Biochemist: The target is a DUF3006 domain-containing protein from Bacillales, possibly just one domain of it: MMKKHQYTLDRIENGCYVFIDYPAEEQTLLIEVSDDKDVLKEGDIVSIEEIDGSYAIEVLEKETKDMKENVQNLLDKLKNKKR

The starting binder is an antibody Fv: VH: EVQLVESGGGLVQPGGSLRLSCAASGFSVSASNINWVRQAPGKGLEWVGEIRVNDNSVTTHYAESVKGRFTISRDDSKNSLYLQMNSLKTEDTAVYYCARGSSLRLGNIKIIYKEQPWGQGTTVTVSS VL: DIVMTQTPLSLSVTPGQPASISCKSSQSLLDSNGKNYLNWVLQKPGQSPQRLIYEASNRDSGVPDRFSGSGSGTDFTLKISRVEAEDVGVYYCMQDLTPLTFGQGTKLEIK

Co-folded model of the target and the binder:
Amino acid sequence: MMKKHQYTLDRIENGCYVFIDYPAEEQTLLIEVSDDKDVLKEGDIVSIEEIDGSYAIEVLEKETKDMKENVQNLLDKLKNKKR
Amino acid sequence: EVQLVESGGGLVQPGGSLRLSCAASGFSVSASNINWVRQAPGKGLEWVGEIRVNDNSVTTHYAESVKGRFTISRDDSKNSLYLQMNSLKTEDTAVYYCARGSSLRLGNIKIIYKEQPWGQGTTVTVSS
Amino acid sequence: DIVMTQTPLSLSVTPGQPASISCKSSQSLLDSNGKNYLNWVLQKPGQSPQRLIYEASNRDSGVPDRFSGSGSGTDFTLKISRVEAEDVGVYYCMQDLTPLTFGQGTKLEIK
Repeated sequence: MMKKHQYTLDRIENGCYVFIDYPAEEQTLLIEVSDDKDVLKEGDIVSIEEIDGSYAIEVLEKETKDMKENVQNLLDKLKNKKR
Repeated sequence: EVQLVESGGGLVQPGGSLRLSCAASGFSVSASNINWVRQAPGKGLEWVGEIRVNDNSVTTHYAESVKGRFTISRDDSKNSLYLQMNSLKTEDTAVYYCARGSSLRLGNIKIIYKEQPWGQGTTVTVSS
Repeated sequence: DIVMTQTPLSLSVTPGQPASISCKSSQSLLDSNGKNYLNWVLQKPGQSPQRLIYEASNRDSGVPDRFSGSGSGTDFTLKISRVEAEDVGVYYCMQDLTPLTFGQGTKLEIK
């Protein structure tokens, strides 16, 4: 594989992580998780590599924080414009 | 942000006891592997012990130099880790750090962290 | 225990010049998925350790691209393409395949 693909954790349901590719949000990746521990949270940005039936998921904590800040800044701009 | 803060260091006599704390913020200790690492004055880094999370269990492991004297425990409600140090010796004098492990395995999933927080350290001095 | 051996133990480098640090492990650090459990850690003067490289070659967030790691199995190298004044400190290789063990450290100084 030449590059890892980025995803956002959209939701956790039916014993699966539901990932949506980032930033395009066009494709879904489902990964079974046997125990729904609080390891990943909805909105986390991750990089995922599949290796021979296993998944390596890099948690991109800085990118997640930067994206949340960008979204908050956009929401603030929209609120100010509606005034 | 992901952060670890150690506390509880101080001056203690040989044979004494001390409890160090490691408070986490920005992540859950209950879902993390965490290590204690120490550094004696003017020396390199030395692993002390760890708490590891497996799918159904939690295990602790210790360096031979501290086994039987040091105990790692966790309080999930305070999101904190503790190092209980008993029967302290002068060679235990060091700065003690806690650090989050690089990865966590959940079945066929390996979680990998691109940030590895180390605390600022807490100093333990064992001297008469 | 897996023994980690660093060479050299001390480096004195002119600013702008490259630096290279070698690390050898007593056992292979390569897992069945082709990943090496080898990390590079920098401790700047008066600071806590900070990880630079994980899995032999991956940079942590915020680490400048003048730092690069390479190697596999038992032989690993950290390279700094152009040393800057802020790079001074002690560099440790560290394995995390088993309970952590560290190299002796390499002190990098500017001459």

Where do they meet?

Structural biologist: The structures and binding effects here are all computed, not measured. I number VH and VL sequentially, without an antibody numbering scheme.

CDR-H3 runs alongside a target strand, with VH Asn108, Lys110 and Ile112 making backbone hydrogen bonds along target Tyr55, Ile57 and Val59. VH Ile109 rests against target Tyr17, Ile31, Val33 and Ile57, while VH Ala31, Leu104, Leu106 and Ile111 gather around target Val39. Polar side chains from both VH and VL meet target Glu49, Glu58 and Glu61.

Biochemist: What does VH L104P+K110A+Y113G with VL S61F do?

Structural biologist: That candidate is predicted to bind far worse than the start, which remains the incumbent. Originally, VH Leu104 touches target Val39, VH Tyr113 touches target Val59, and the VH Lys110 backbone pairs with target Tyr55 and Ile57. VL Ser61 only grazes target Lys62. The candidate has no reliable bound arrangement. Lost hydrophobic cover is a plausible cause, but no single replacement can be blamed.

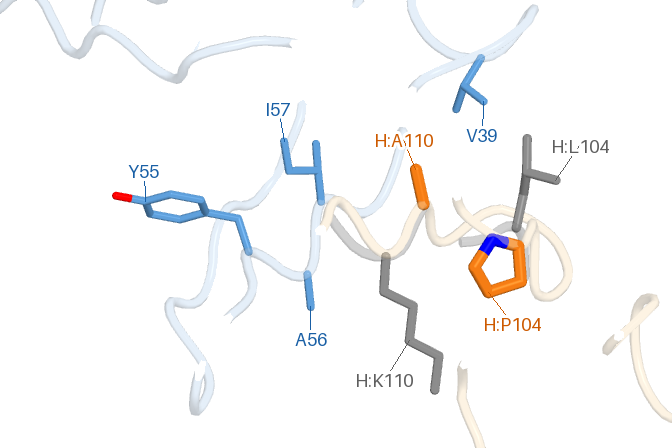
VH K110A and L104P near target Val39, Tyr55 and Ile57, with old side chains gray, new ones orange and target residues blue. Each close-up shows one of several predicted models, with close polar atoms joined by dashes; the discussion ignores those that don't recur across predictions.

Biochemist: And VH R105Y+L106P+Y113L+E115K?

Structural biologist: Together they are predicted to impair binding severely. In the incumbent, VH Arg105 has no steady partner, VH Leu106 and Tyr113 cover target Val39 and Val59, and VH Glu115 lies against target Glu61. Lysine should relieve that pairing of negative charges, but proline may distort the loop. The candidate cannot be placed confidently, so any local benefit is hidden.

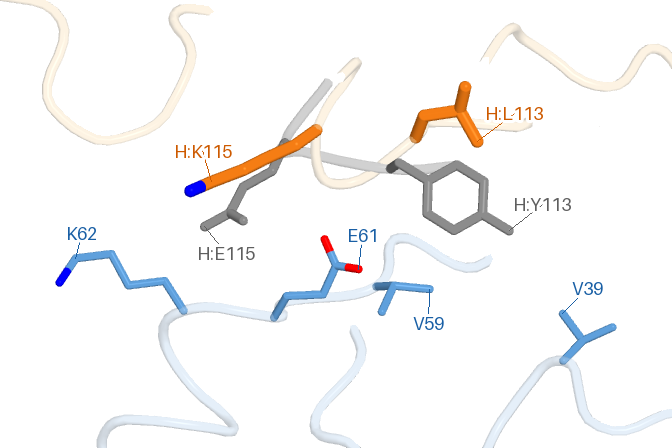
VH Y113L and E115K, overlaid on the earlier pose, with target Val39, Val59, Glu61 and Lys62.

Biochemist: What about VH R100E+I112T+E115R with VL K35E?

Structural biologist: It is predicted to bind much more weakly, and its new contacts are uncertain. VH Arg100 and VL Lys35 form salt bridges with target Glu61 and Glu49 respectively, so reversing their charges would set acid against acid. VH Ile112 pairs with the target strand and leans on target Glu58, and threonine offers less nonpolar surface for that. Any of these could contribute.

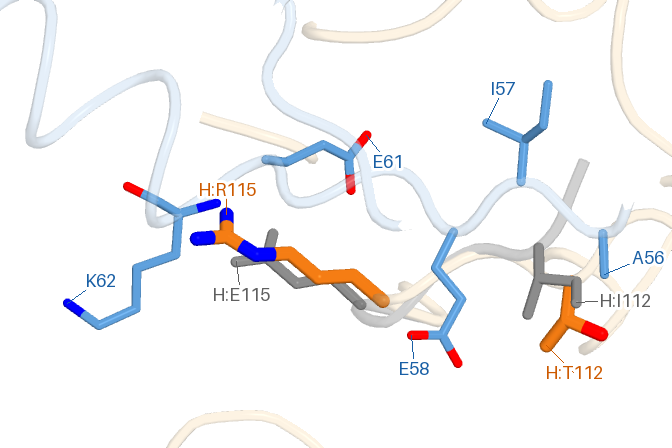
VH I112T and E115R, overlaid on the earlier pose, with target Ile57, Glu58 and Glu61.

Biochemist: How does VH A31F+S102P+S103P+K114P fare?

Structural biologist: This set is predicted to bind far worse, with no dependable model of the complex. Beforehand, VH Ala31 touches target Val39, VH Lys114 lies along target Glu58 and Leu60, and the two serines make no lasting contact. Proline restricts the backbone and removes an amide hydrogen, so CDR-H3 may lose the shape needed for strand pairing. Phenylalanine might also crowd the space alanine occupies.

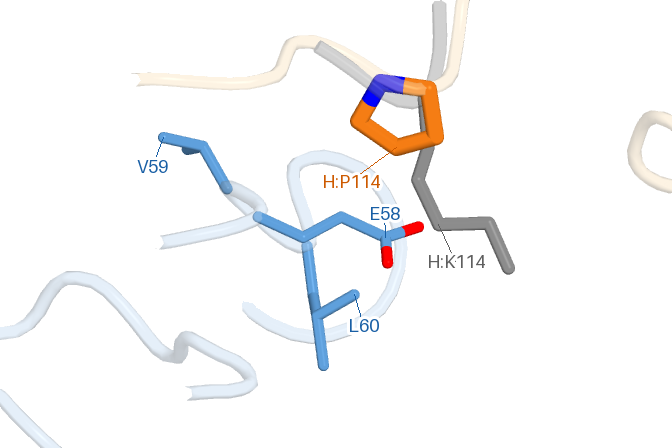
VH K114P beside target Glu58, Val59 and Leu60.

Biochemist: What happens with VH Y113W?

Structural biologist: It is predicted to bind better and becomes the incumbent. Tyrosine at this CDR-H3 position rests on target Val59, whereas tryptophan keeps that contact and also reaches target Val39. I infer that the broader indole ring bridges the two valines, joining the packing along the strand to the hydrophobic cluster on the target loop.

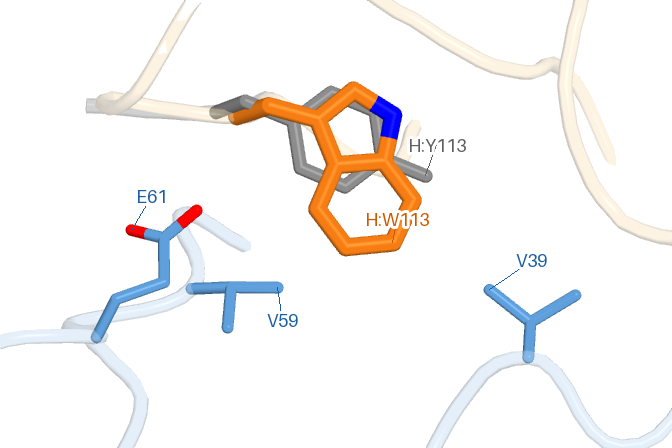
VH Y113W with target Val39, Val59 and Glu61.

Biochemist: And VH L104A, on that background?

Structural biologist: The replacement is predicted to impair binding greatly, so leucine stays. VH Leu104 lies against target Val39, and with alanine no convincing bound structure emerges. A methyl group probably cannot reach far enough to cover the valine, and the other binder residues around it apparently do not compensate.

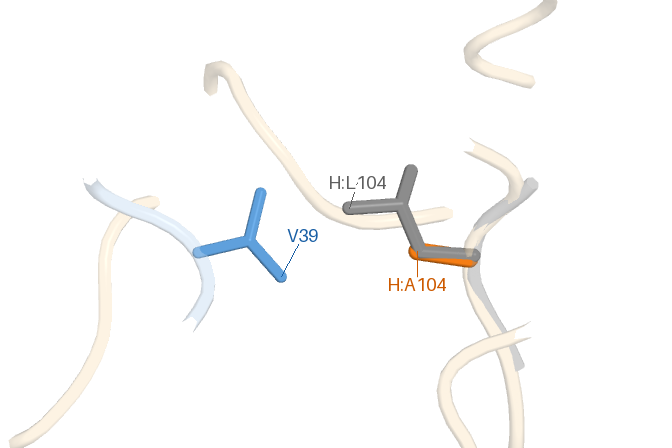
VH L104A beside target Val39.

Biochemist: What does VH R100M do?

Structural biologist: That candidate is predicted to bind far more weakly than the incumbent. VH Arg100, at the base of CDR-H3, forms the salt bridge with target Glu61. Methionine is long and flexible too, but uncharged. Its placement is uncertain, though the result suggests that this position needs arginine's charged, hydrogen-bonding tip.

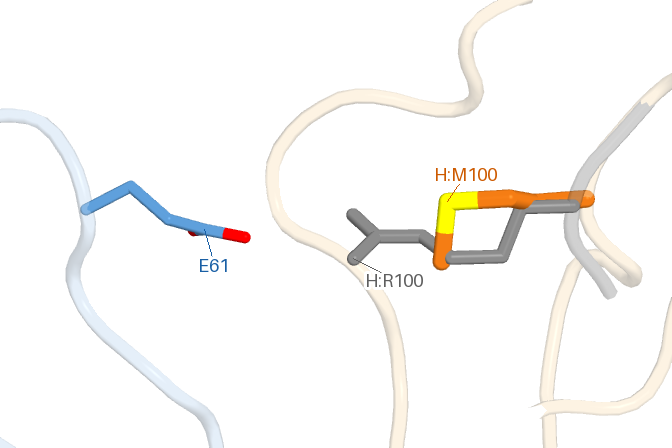
VH R100M, overlaid on the earlier pose, with target Glu61.

Biochemist: How about VH I109L+I111T+W113E+K114R?

Structural biologist: It is predicted to bind much worse, leaving no trustworthy contacts to compare. In the incumbent, VH Ile109 meets target Tyr17, Ile31 and Ile57, and VH Ile111 meets target Val39, Leu40 and Ile57. VH Trp113 spans the two target valines, and VH Lys114 touches target Glu58. Threonine and glutamate would bring polar groups onto a greasy surface, which is probably costly, but their effects cannot be separated from the milder replacements.

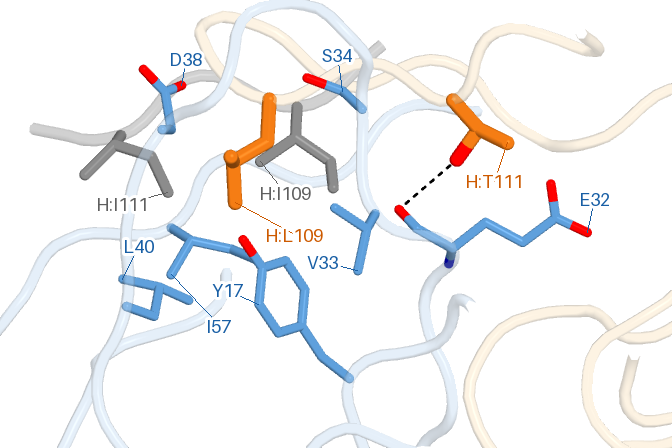
VH I109L and I111T with target Tyr17, Val33, Leu40 and Ile57.

Biochemist: And VH A31F+L106R+K110I+W113F?

Structural biologist: These are predicted to impair binding sharply, and the binder's position becomes unclear. VH Ala31, Leu106 and Trp113 all touch target Val39, with the leucine also reaching target Lys37, so the valine's surroundings change in both size and charge. VH Lys110 bonds to the target strand through its backbone, which isoleucine could in principle still do. A disturbed hydrophobic cluster is one possible explanation.

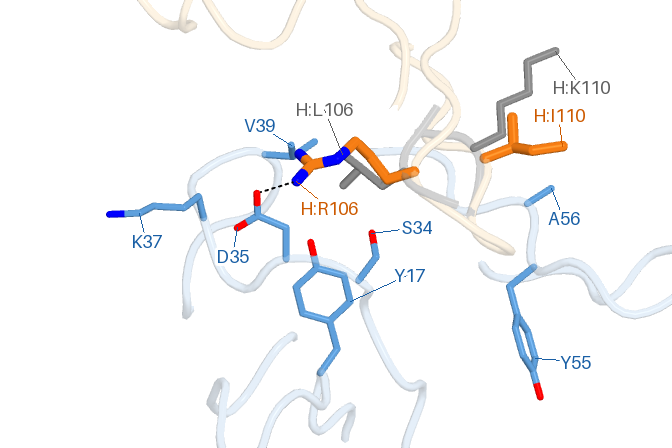
VH K110I and L106R with target Tyr17, Lys37, Val39 and Tyr55.

Biochemist: What about VH S28D+S32N with VL N33V+T98S?

Structural biologist: This candidate is predicted to bind more tightly, and all four replacements join VH Y113W in the incumbent. In CDR-H1, VH Ser28 has no steady partner, but aspartate forms a salt bridge with target Lys41. In CDR-L1, VL Asn33 merely brushes target Ile51, while valine settles against target Ser54. VH position 32 and VL position 98 make no consistent target contact before or after.

Elsewhere, VH Val2 gains contact with target Glu61, and the close approach of like charges between that glutamate and VH Glu115 disappears. Better charge pairing and edge packing could both help, but the credit belongs to the set.

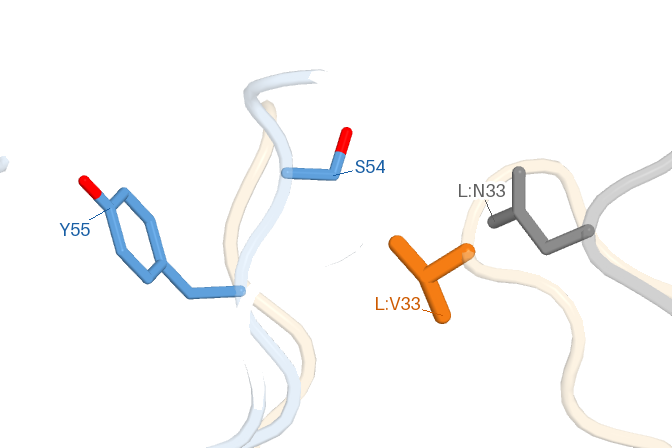
VL N33V beside target Ser54 and Tyr55.

Biochemist: How does VH A31F+N32L+L106G+W113I compare?

Structural biologist: Against the new incumbent, it is predicted to bind far worse and yields no reliable complex. VH Asn32 has no stable target contact, but the other three original residues surround target Val39. Glycine removes a side chain, isoleucine shortens the reach of position 113, and phenylalanine adds bulk. VH A31F has appeared only in combinations, so its own effect remains unknown.

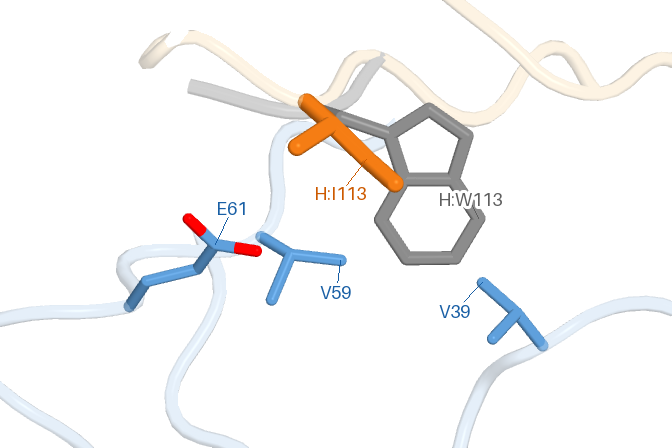
VH W113I with target Val39, Val59 and Glu61.

Biochemist: What does VH I109Y do?

Structural biologist: With tyrosine, the candidate is predicted to bind much more weakly. VH Ile109 nestles among target Tyr17, Ile31 and Ile57. The new side chain cannot be located with confidence, but a long, flat ring may fit poorly in a space that suits a compact, branched group.

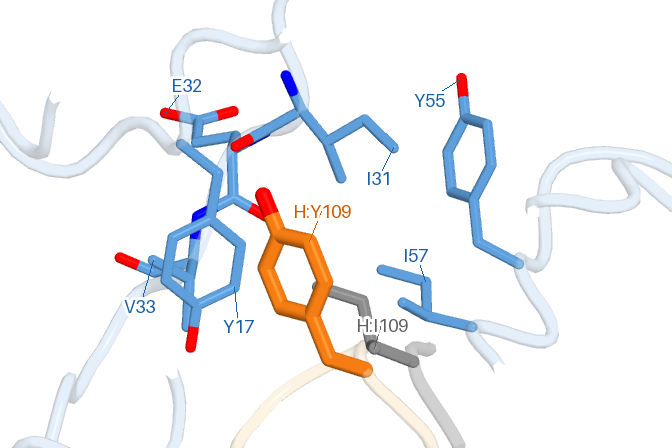
VH I109Y, overlaid on the earlier pose, with target Tyr17, Ile31, Val33 and Ile57.

Biochemist: And VL K35I?

Structural biologist: It is predicted to bind worse, though less drastically, so lysine stays. VL Lys35 in CDR-L1 forms a salt bridge with target Glu49, whereas isoleucine only skims target Ala56. VH Asn108 and VL Val33 also lose their packing against target Ser54, and VH Lys114 loses target Leu60. The charge pair may therefore help hold neighbouring contacts in place.

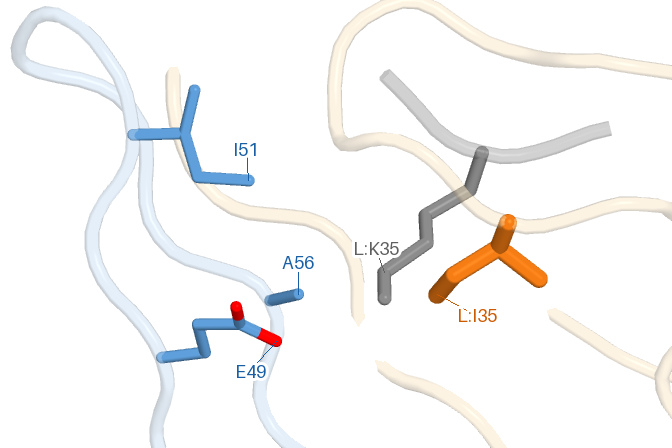
VL K35I with target Glu49, Ile51 and Ala56.

Biochemist: What happens with VH I109W?

Structural biologist: Tryptophan there is predicted to impair binding severely. It retains isoleucine's contacts with target Tyr17, Ile31 and Ile57 and adds target Val33 and Tyr55, so the contacts alone do not explain the result. Taken with tyrosine, it suggests that a large aromatic strains the fit beside the paired strands. Touching more residues need not mean fitting better.

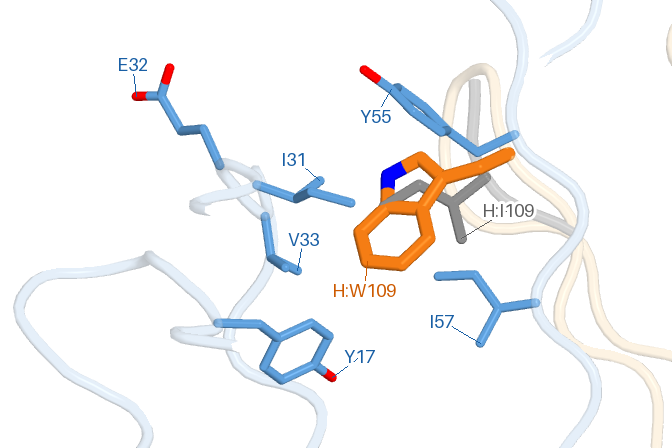
VH I109W among target Tyr17, Ile31, Val33, Tyr55 and Ile57.

Biochemist: How about VH W113V?

Structural biologist: It is predicted to bind far more weakly, without a well-defined bound arrangement. VH Trp113 spans target Val39 and Val59, and valine, although hydrophobic, is probably too short to do so. The single replacements here favor tryptophan over both tyrosine and valine, consistent with a need for broad ring surface.

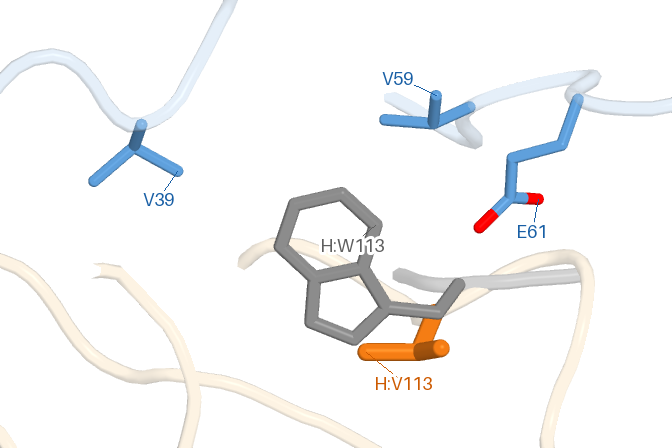
VH W113V, overlaid on the earlier pose, with target Val39, Val59 and Glu61.

Biochemist: Which design comes out best overall?

Structural biologist: The one carrying VH S28D+S32N+Y113W and VL N33V+T98S. It is predicted to bind far better than the start, with moderate confidence in the modelled interface. Its sequence is: VH: EVQLVESGGGLVQPGGSLRLSCAASGFDVSANNINWVRQAPGKGLEWVGEIRVNDNSVTTHYAESVKGRFTISRDDSKNSLYLQMNSLKTEDTAVYYCARGSSLRLGNIKIIWKEQPWGQGTTVTVSS VL: DIVMTQTPLSLSVTPGQPASISCKSSQSLLDSVGKNYLNWVLQKPGQSPQRLIYEASNRDSGVPDRFSGSGSGTDFTLKISRVEAEDVGVYYCMQDLSPLTFGQGTKLEIK

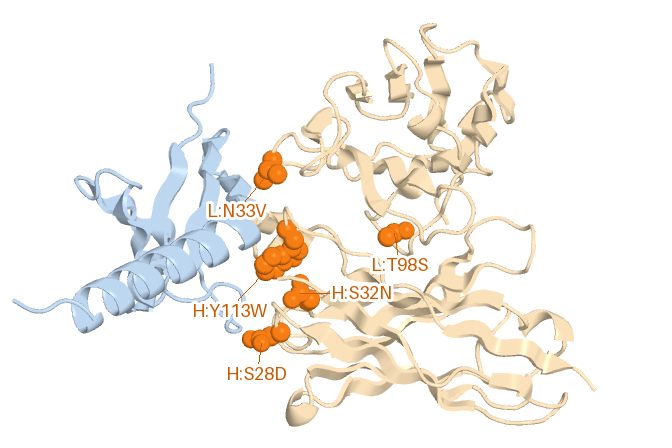
The whole final complex, with the target pale blue, the binder pale orange and side chains that differ from the start as orange spheres.

Biochemist: So what does this target want from a binder?

Structural biologist: The predictions favor a CDR-H3 whose backbone pairs with the target strand from Tyr55 to Val59, supported by well-fitted hydrophobic side chains. Single replacements argue for leucine at VH 104, compact isoleucine at VH 109 and broad tryptophan at VH 113. VH Ala31, Leu106 and Ile111 complete the cover around target Val39, though their individual importance is untested.

Around that core, the predictions favor complementary charges: VH Arg100 for target Glu61, VL Lys35 for target Glu49 and, less certainly, VH Asp28 for target Lys41. They disfavor large aromatics at VH 109, small side chains at VH 104 or 113, and removing either positive charge. Prolines in CDR-H3 and polar replacements on its hydrophobic face also look risky, although that evidence comes only from combinations.